# Editing a nanobody against a bacterial HEPN domain protein

The target is a bacterial HEPN domain-containing protein: MQRLLRPRPFALCVIEGGTFHVTSQWVITIAELRAIANARLDDASVLFQNDRLDGAVYLCGYAIELSLKARICTTLGWLGFPVTRSEFENLASFKTHKLDVLLLLSGLEQLIKTKHLEQWSAVSTWDPEARYKSVGHTTSEQAELMLFSTILLSGVI

The starting nanobody, numbered sequentially along its chain: QVQLVESGGGLVQAGGSLRLSCAASGRTDDVFAYGWFRQAPGKEREFVAAIIDIGGITYYADSVKGRFTISRDNAKNTVYLQMNSLKPEDTAVYYCAADLGRGQRFSRAEGYDYWGQGTQVTVSS

In silico complex, binder last:
Amino acid sequence: MQRLLRPRPFALCVIEGGTFHVTSQWVITIAELRAIANARLDDASVLFQNDRLDGAVYLCGYAIELSLKARICTTLGWLGFPVTRSEFENLASFKTHKLDVLLLLSGLEQLIKTKHLEQWSAVSTWDPEARYKSVGHTTSEQAELMLFSTILLSGVI
Amino acid sequence: QVQLVESGGGLVQAGGSLRLSCAASGRTDDVFAYGWFRQAPGKEREFVAAIIDIGGITYYADSVKGRFTISRDNAKNTVYLQMNSLKPEDTAVYYCAADLGRGQRFSRAEGYDYWGQGTQVTVSS
């Protein structure tokens, strides 16, 4: 952890000319991650209510991913999550969309798999490659299960 | 430990409107979602609408989309079902239900932990 924090972009407090300056570079903060995750869940809900099921399921996955990244930051004491290629240098394990990996890194694996296994099973196979699936691949049952599970897990993560 | 009491049912002519209420009391902070279901004589209980406590997300059965609106008044702990353009096929006992987050789907009765007594809605031709 110590070495990983040093090369990472993060906010610095510096004194120049008798004033404090905060420089926040290139990372995305916990608060920003949570706001974006909530926005993706809201978007998914709108799509779901208008029978846009593929899009709804797709955005649910990002809501979970972003929530997990916010939790990873909390667990590791990071100010924010890496975004650029250089920010991911020596952090290859964190550069992933695989929700099982992000859950492990978040420290919540035991909690989620013990108390919320059904909901986790519903979301865990999500992958951004879903963007290449044929139009209409999602059933109403799949979308409902995914949305239900995403809303519930977002309250836990 | 959640109590649900429906009201507002009655007799209405086709094309008319009716507003059902579901007063929730007890440990309502534990509720994940509220749902309305209905059961006509000789038929199985059928999903009508649901509202998720967090965010106010709503979901409707295809048969009622555009005609029915589910809503919630948080200050009164009351869930409403506004039913417009009523049809004889809407005749049923309407039940309010509360889901504590143990289910997998809003549209499945098996996922709801607490149920009201029901209120009769009759739509005449």

All structures and outcomes here are computed from models of the binding interface, not measured.

## Trial 1: What does F32W+I52M+D99E do?

F32W+I52M+D99E sharply reduces predicted binding and is dropped. In the starting nanobody, Phe32 in CDR1 rests against the target's Phe148, Ile151 and Leu152. Ile52 in CDR2 also meets target Ile151, and Asp99 in CDR3 lies against target Phe148. Larger or longer side chains may crowd this hydrophobic patch, but the variant cannot be placed reliably, and no single edit can be blamed.

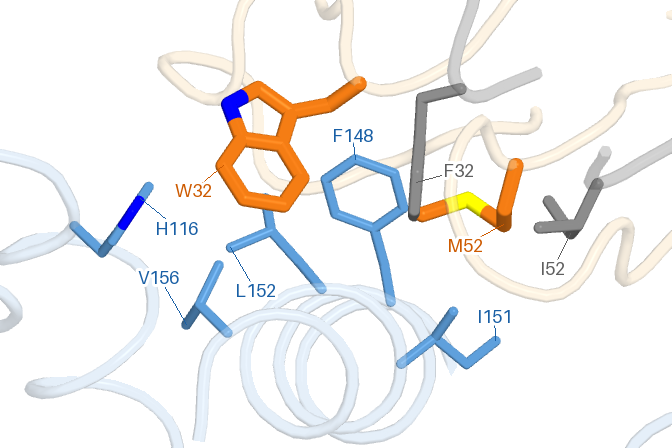
F32W and I52M near the target's Phe148, Ile151 and Leu152, with old side chains in gray, new ones in orange and target residues in blue. In every panel, a dashed line is a polar contact in that particular model; the text follows the consensus of the predictions, so the two can differ.

## Trial 2: How does D99L+R105A+S107R fare in CDR3?

With D99L+R105A+S107R, predicted affinity falls steeply, so the starting design stays. Its Arg105 forms a salt bridge with the target's Glu144, and its Ser107 hydrogen-bonds to the same glutamate. Alanine cannot make that bridge, and arginine is far bulkier than serine, while leucine replaces the aspartate beside target Phe148. With no trustworthy pose, these remain possible causes.

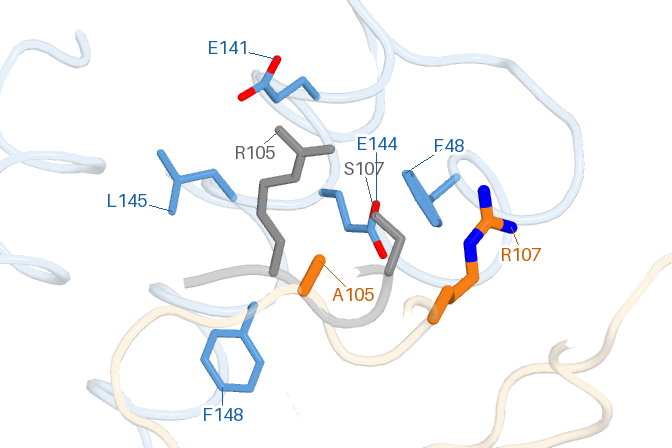
R105A and S107R beside the target's Glu141, Glu144 and Phe148.

## Trial 3: What comes of F32Y+I57V+R105L?

F32Y+I57V+R105L brings a large predicted loss and is set aside. It adds a hydroxyl to the nanobody's Phe32 ring, shortens Ile57 in CDR2 where it meets the target's Ser45 and Ile151, and removes the positive charge facing target Glu144. Any of these could contribute, and the model settles on no dependable arrangement.

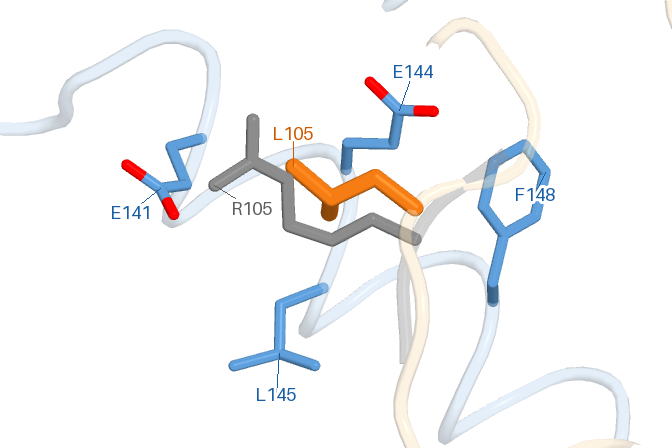
R105L near the target's Glu141, Glu144 and Leu145.

## Trial 4: Can asparagine stand in for serine in S107N?

S107N alone is computed to be strongly unfavorable and is not kept. The nanobody's Ser107 hydrogen-bonds to the target's Glu144 through both backbone and side chain. Asparagine can donate hydrogen bonds too, yet the variant has no reliable pose. This site probably needs the short reach of serine, which would also fit the result with arginine.

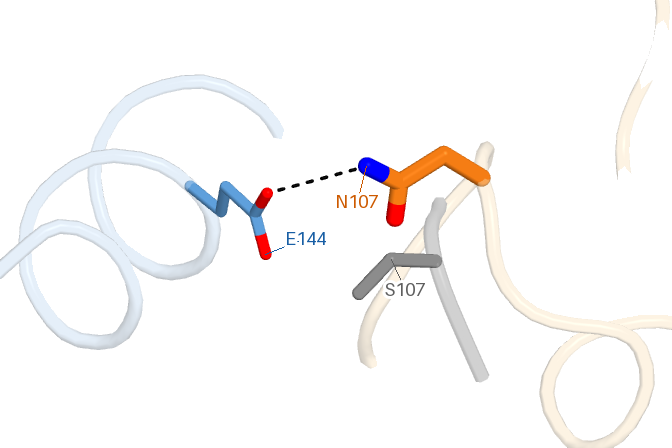
S107N next to the target's Glu144.

## Trial 5: What happens with A33L in CDR1?

A33L improves predicted binding and becomes the current lead. The nanobody's Ala33 has no consistent contact, whereas leucine reaches the target's Phe148, plausibly burying more of its nonpolar ring. Other contacts shift too: nanobody Tyr59 trades target Glu144 for Leu147, and nanobody Ile57 leaves target Ile151.

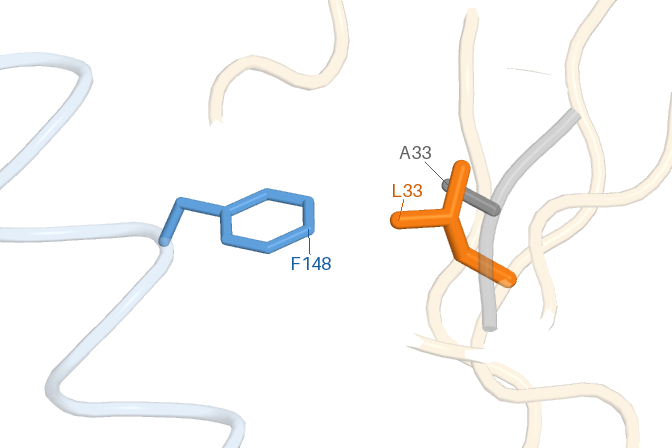
A33L beside the target's Phe148.

## Trial 6: Where does Y59R+G103L+R105Y take the design?

Predicted binding is greatly reduced by Y59R+G103L+R105Y, and the current lead stands. In that design, Tyr59 in CDR2 hydrogen-bonds to the target's Ser45 and nestles against its Phe48, Gln49, Leu147 and Ile151. The edits remove this ring, add bulk where nanobody Gly103 skims target Gln119 and Phe148, and give up the Arg105 salt bridge. The pose is too uncertain to separate their effects.

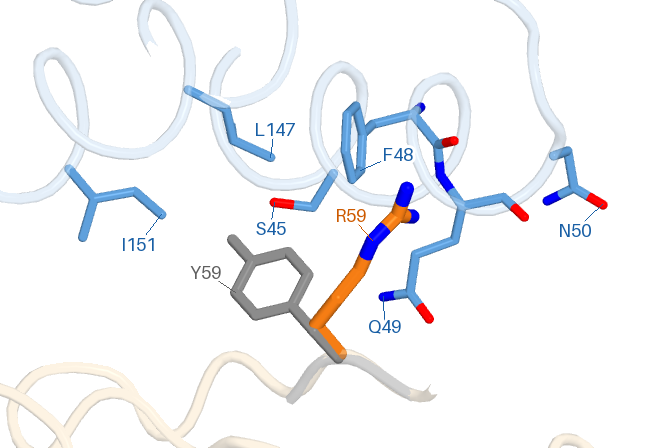
Y59R, laid onto the earlier design's pose, among the target's Ser45, Phe48, Leu147 and Ile151.

## Trial 7: What does Y59D do alone?

Y59D causes a steep drop in predicted affinity and is discarded. No credible pose remains, but the nanobody's Tyr59 suggests why: its ring suits the target's nonpolar Phe48, Leu147 and Ile151, while its hydroxyl offers a partner for target Ser45. Aspartate, like arginine, would put a charge into largely hydrophobic surroundings.

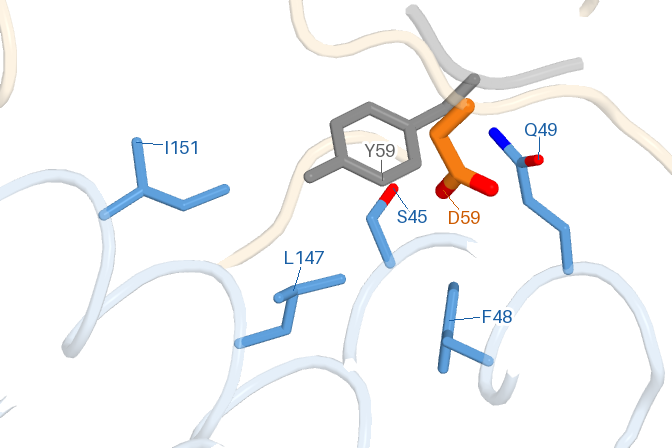
Y59D near the target's Ser45, Phe48, Leu147 and Ile151.

## Trial 8: How does the interface respond to I57F+R105H+F106S?

I57F+R105H+F106S is computed to be highly unfavorable and goes no further. The nanobody's Phe106 lies against the target's Phe48, Glu144 and Phe148, a surface serine is too small to cover. Histidine is shorter than Arg105 and usually uncharged, and phenylalanine adds bulk at nanobody position 57, which only grazes the target. Without a dependable pose, the cause stays open.

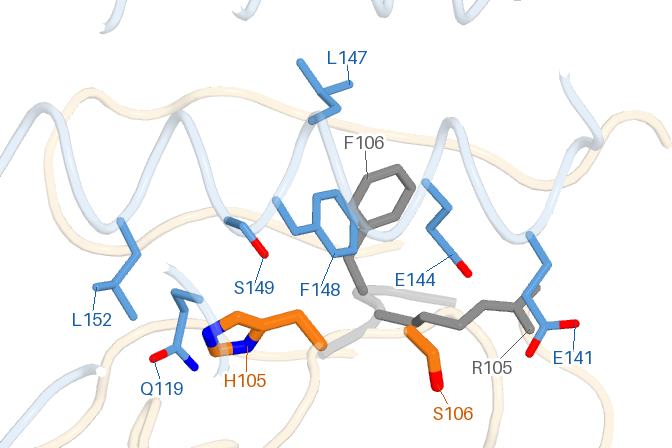
R105H and F106S near the target's Glu141, Glu144, Leu147 and Phe148.

## Trial 9: What is the effect of F32M+I52M+Q104K?

A large predicted loss follows F32M+I52M+Q104K, leaving the current lead in place. Flexible methionines replace the nanobody's Phe32 and Ile52 and may fit the patch around target Ile151 less snugly. Lysine replaces Gln104 in CDR3, which hydrogen-bonds to the target's Glu118 and touches its Leu145. That charge looks compatible with glutamate, but the variant cannot be positioned well enough to tell.

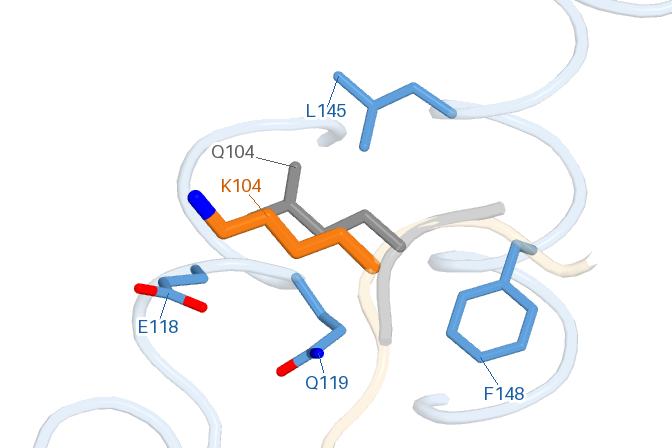
Q104K near the target's Glu118, Gln119 and Leu145.

## Trial 10: Does side-chain branching matter in I57L?

Predicted affinity increases with I57L, which joins A33L in the current lead. The nanobody's Ile57 only brushes the target's Leu41, Asp42 and Ser45, while leucine settles against Ser45. The two side chains are the same size, so the predicted gain probably comes from shape, with leucine branching farther from the backbone.

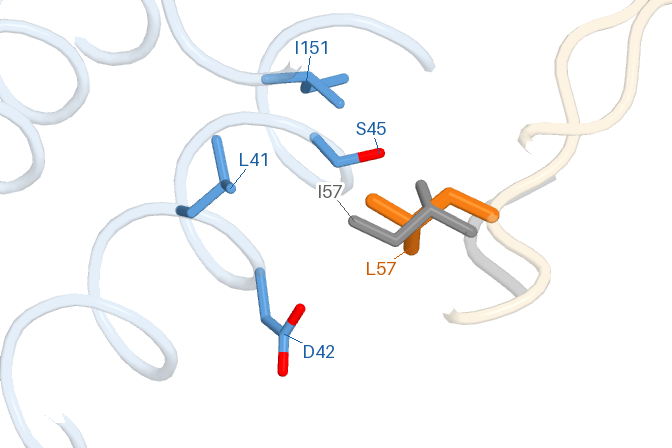
I57L beside the target's Leu41, Asp42, Ser45 and Ile151.

## Trial 11: What follows from F32V+L33T+T58S?

F32V+L33T+T58S reduces predicted binding and is not carried forward. In CDR1, Val32 just reaches the target's Leu152, and Thr33 only skims its Phe148. Ser58 in CDR2 keeps threonine's faint contact with target Gln49. Other CDR2 residues gain hydrophobic contacts, but nanobody Phe106 loses target Leu147 and Ile151. Thinner coverage by CDR1 is a likely cause, though no edit is isolated.

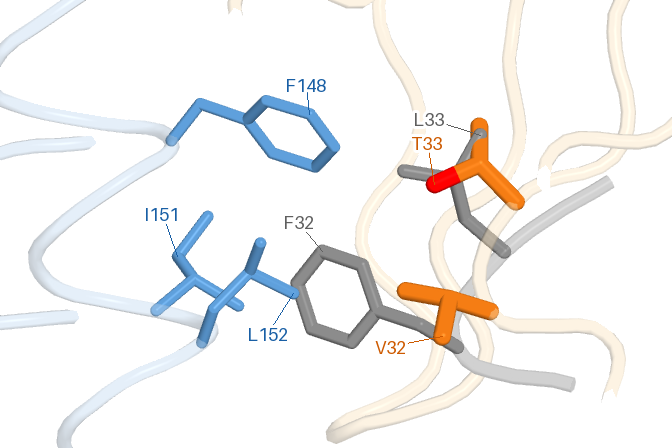
F32V and L33T facing the target's Phe148, Ile151 and Leu152.

## Trial 12: How does I52F+G55L+Q104G play out?

I52F+G55L+Q104G gives a predicted gain, and all three edits enter the current lead. The nanobody's Phe52 keeps isoleucine's contact with target Ile151 and adds Phe148. Leu55 reaches the target's Asn38 and Leu41, where glycine made no lasting contact. Nanobody Leu57 shifts from target Ser45 to Leu41 and Ile151, which nanobody Ile54 now also meets.

Gly104, meanwhile, gives up the hydrogen bond to target Glu118 and most of the contact with Leu145. Broader hydrophobic packing by CDR2 may outweigh that, but this trial cannot divide the credit.

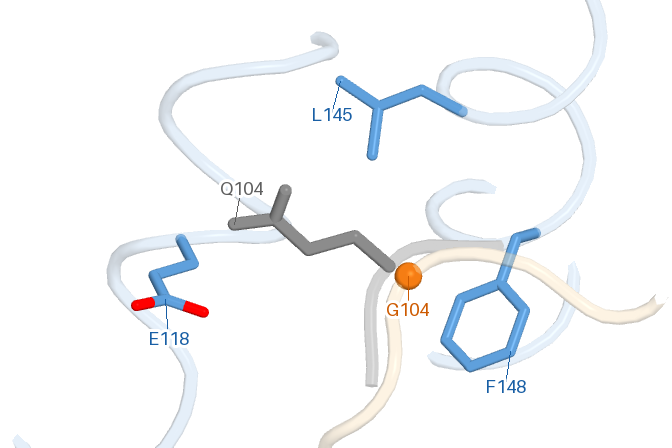
Q104G near the target's Glu118, Leu145 and Phe148.

## Trial 13: What does proline bring in F106P?

F106P is computed to be very unfavorable, so phenylalanine stays. The nanobody's Pro106 touches the target's Glu144 and Phe148, but loses both the contact with Phe48 and the backbone hydrogen bond to Glu144. Proline has neither an aromatic ring nor a backbone NH, which could explain both. Nanobody Tyr59 also loses its hold on target Ser45 and Gln49.

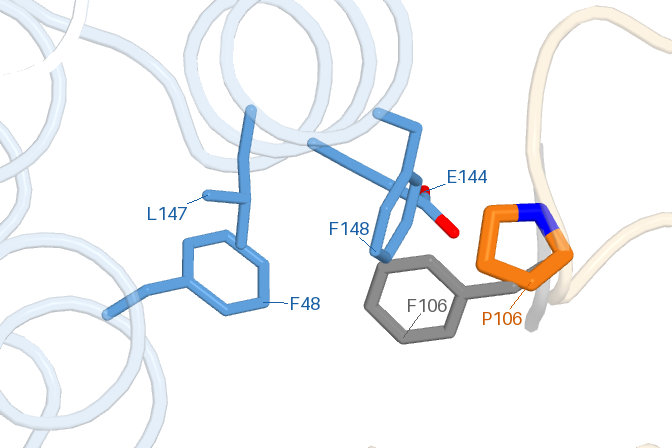
F106P among the target's Phe48, Glu144, Leu147 and Phe148.

## Trial 14: Does D53T make a difference in CDR2?

D53T leaves predicted binding essentially unchanged and is not adopted. Neither aspartate nor threonine at nanobody position 53 makes steady contact with the target, which probably explains why removing the charge matters so little.

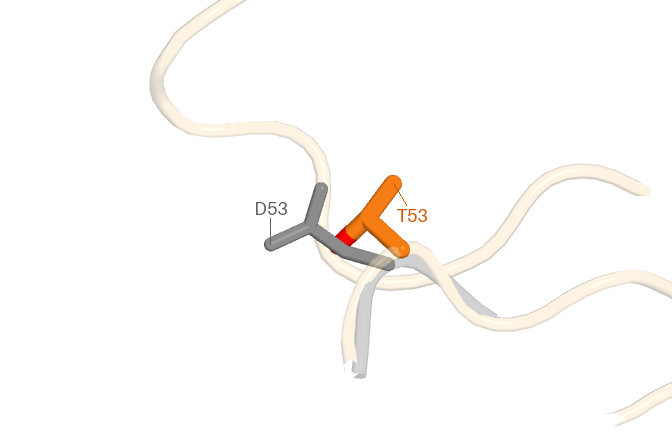
D53T, with no target residue close enough to be drawn.

## Trial 15: What about trimming a methylene with I54V?

Predicted affinity holds about level with I54V, and the current lead keeps isoleucine. Either side chain at nanobody position 54 rests on the target's Ile151, so the smaller branched residue appears sufficient.

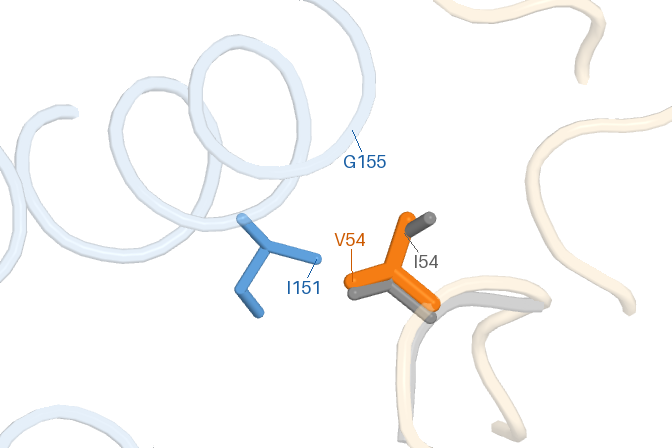
I54V beside the target's Ile151 and Gly155.

## Trial 16: What happens when F52I restores the original residue?

F52I markedly reduces predicted binding, so Phe52 is retained. The nanobody's Ile52 still meets the target's Ile151 but no longer its Phe148, and nanobody Leu55 and Leu57 both lose target Leu41. Added CDR3 contacts do not compensate. This isolates the value of Phe52 in the current lead, where its ring seems both to cover target Phe148 and to help seat CDR2.

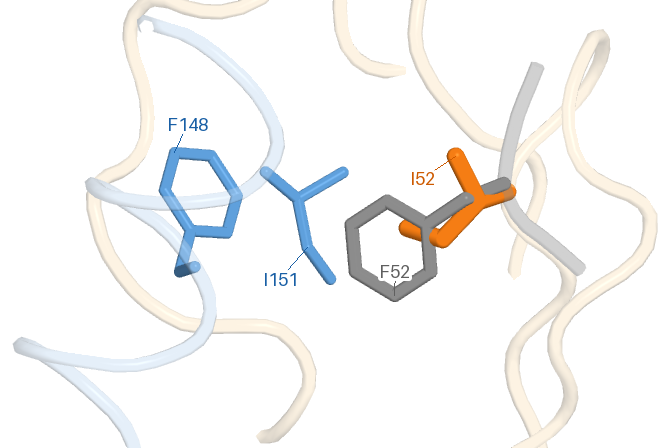
F52I facing the target's Phe148 and Ile151.

## Trial 17: How does I54V+L57I+R108S compare?

I54V+L57I+R108S has little effect on predicted binding and is not taken up. The nanobody's Val54 touches the target's Ile151 and Gly155, Ile57 keeps leucine's contacts with target Leu41 and Ile151, and position 108 in CDR3 still makes no steady contact. Leucine's earlier advantage may therefore depend on its neighbors. Nanobody Leu55 loses target Leu41, and Arg105 loses its salt bridge to target Glu144. The contacts do not explain why this costs so little.

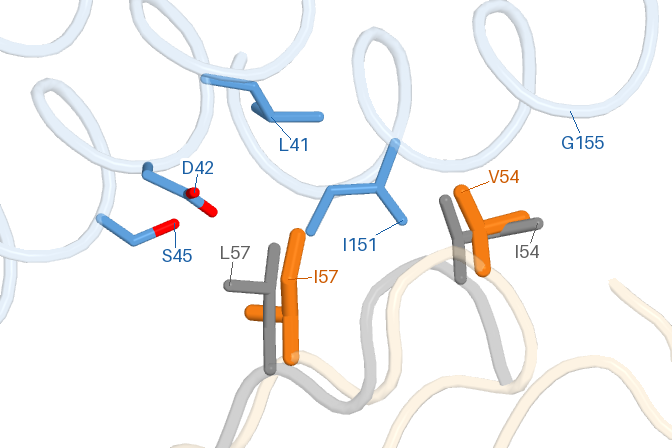
L57I and I54V near the target's Leu41, Ser45, Ile151 and Gly155.

## What does this target want from a binder?

The best design comes from trial 12 and carries A33L+I52F+G55L+I57L+Q104G. Its interface is confidently modelled, and its predicted binding is greatly improved over the start.

Its sequence is: QVQLVESGGGLVQAGGSLRLSCAASGRTDDVFLYGWFRQAPGKEREFVAAIFDILGLTYYADSVKGRFTISRDNAKNTVYLQMNSLKPEDTAVYYCAADLGRGGRFSRAEGYDYWGQGTQVTVSS

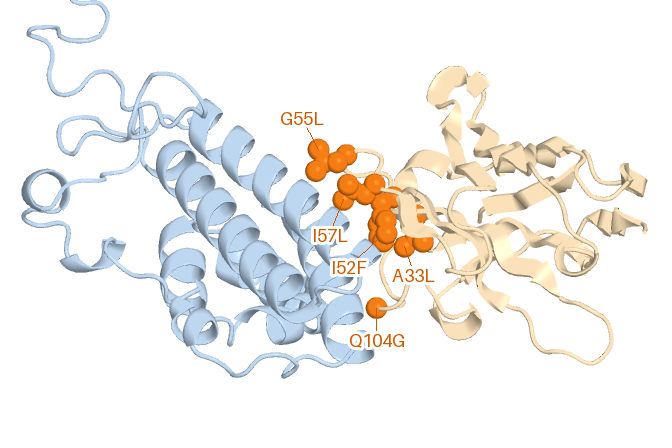
The whole final complex, with the target in pale blue, the nanobody in pale orange and side chains that differ from the start as orange spheres.

The predictions favor broad hydrophobic coverage of the target's helical patch at Phe148, Ile151 and Leu152. The nanobody's Phe32, Leu33 and Phe52 provide it, with single edits supporting leucine at 33 and phenylalanine at 52. Aliphatic side chains at nanobody positions 54, 55 and 57 extend the coverage from target Ile151 to Leu41, with some freedom at 54 and 57.

They also favor aromatic rings at nanobody positions 59 and 106, both against target Phe48, and precise hydrogen bonding. Tyr59 bonds to target Ser45, while Ser107 and the backbone of Phe106 bond to target Glu144. The nanobody's Arg105 pairs with target Glu141 and Glu144. It looks worth keeping, although it is only ever replaced alongside other edits, and one variant loses the Glu144 bridge at little predicted cost.

The clearest nanobody edits to avoid are Y59D, F106P, S107N and F52I, each a large predicted loss alone. Replacing Phe32 also looks risky, on the evidence of combined edits. Positions 53 and 108, which lack steady target contacts, appear more forgiving.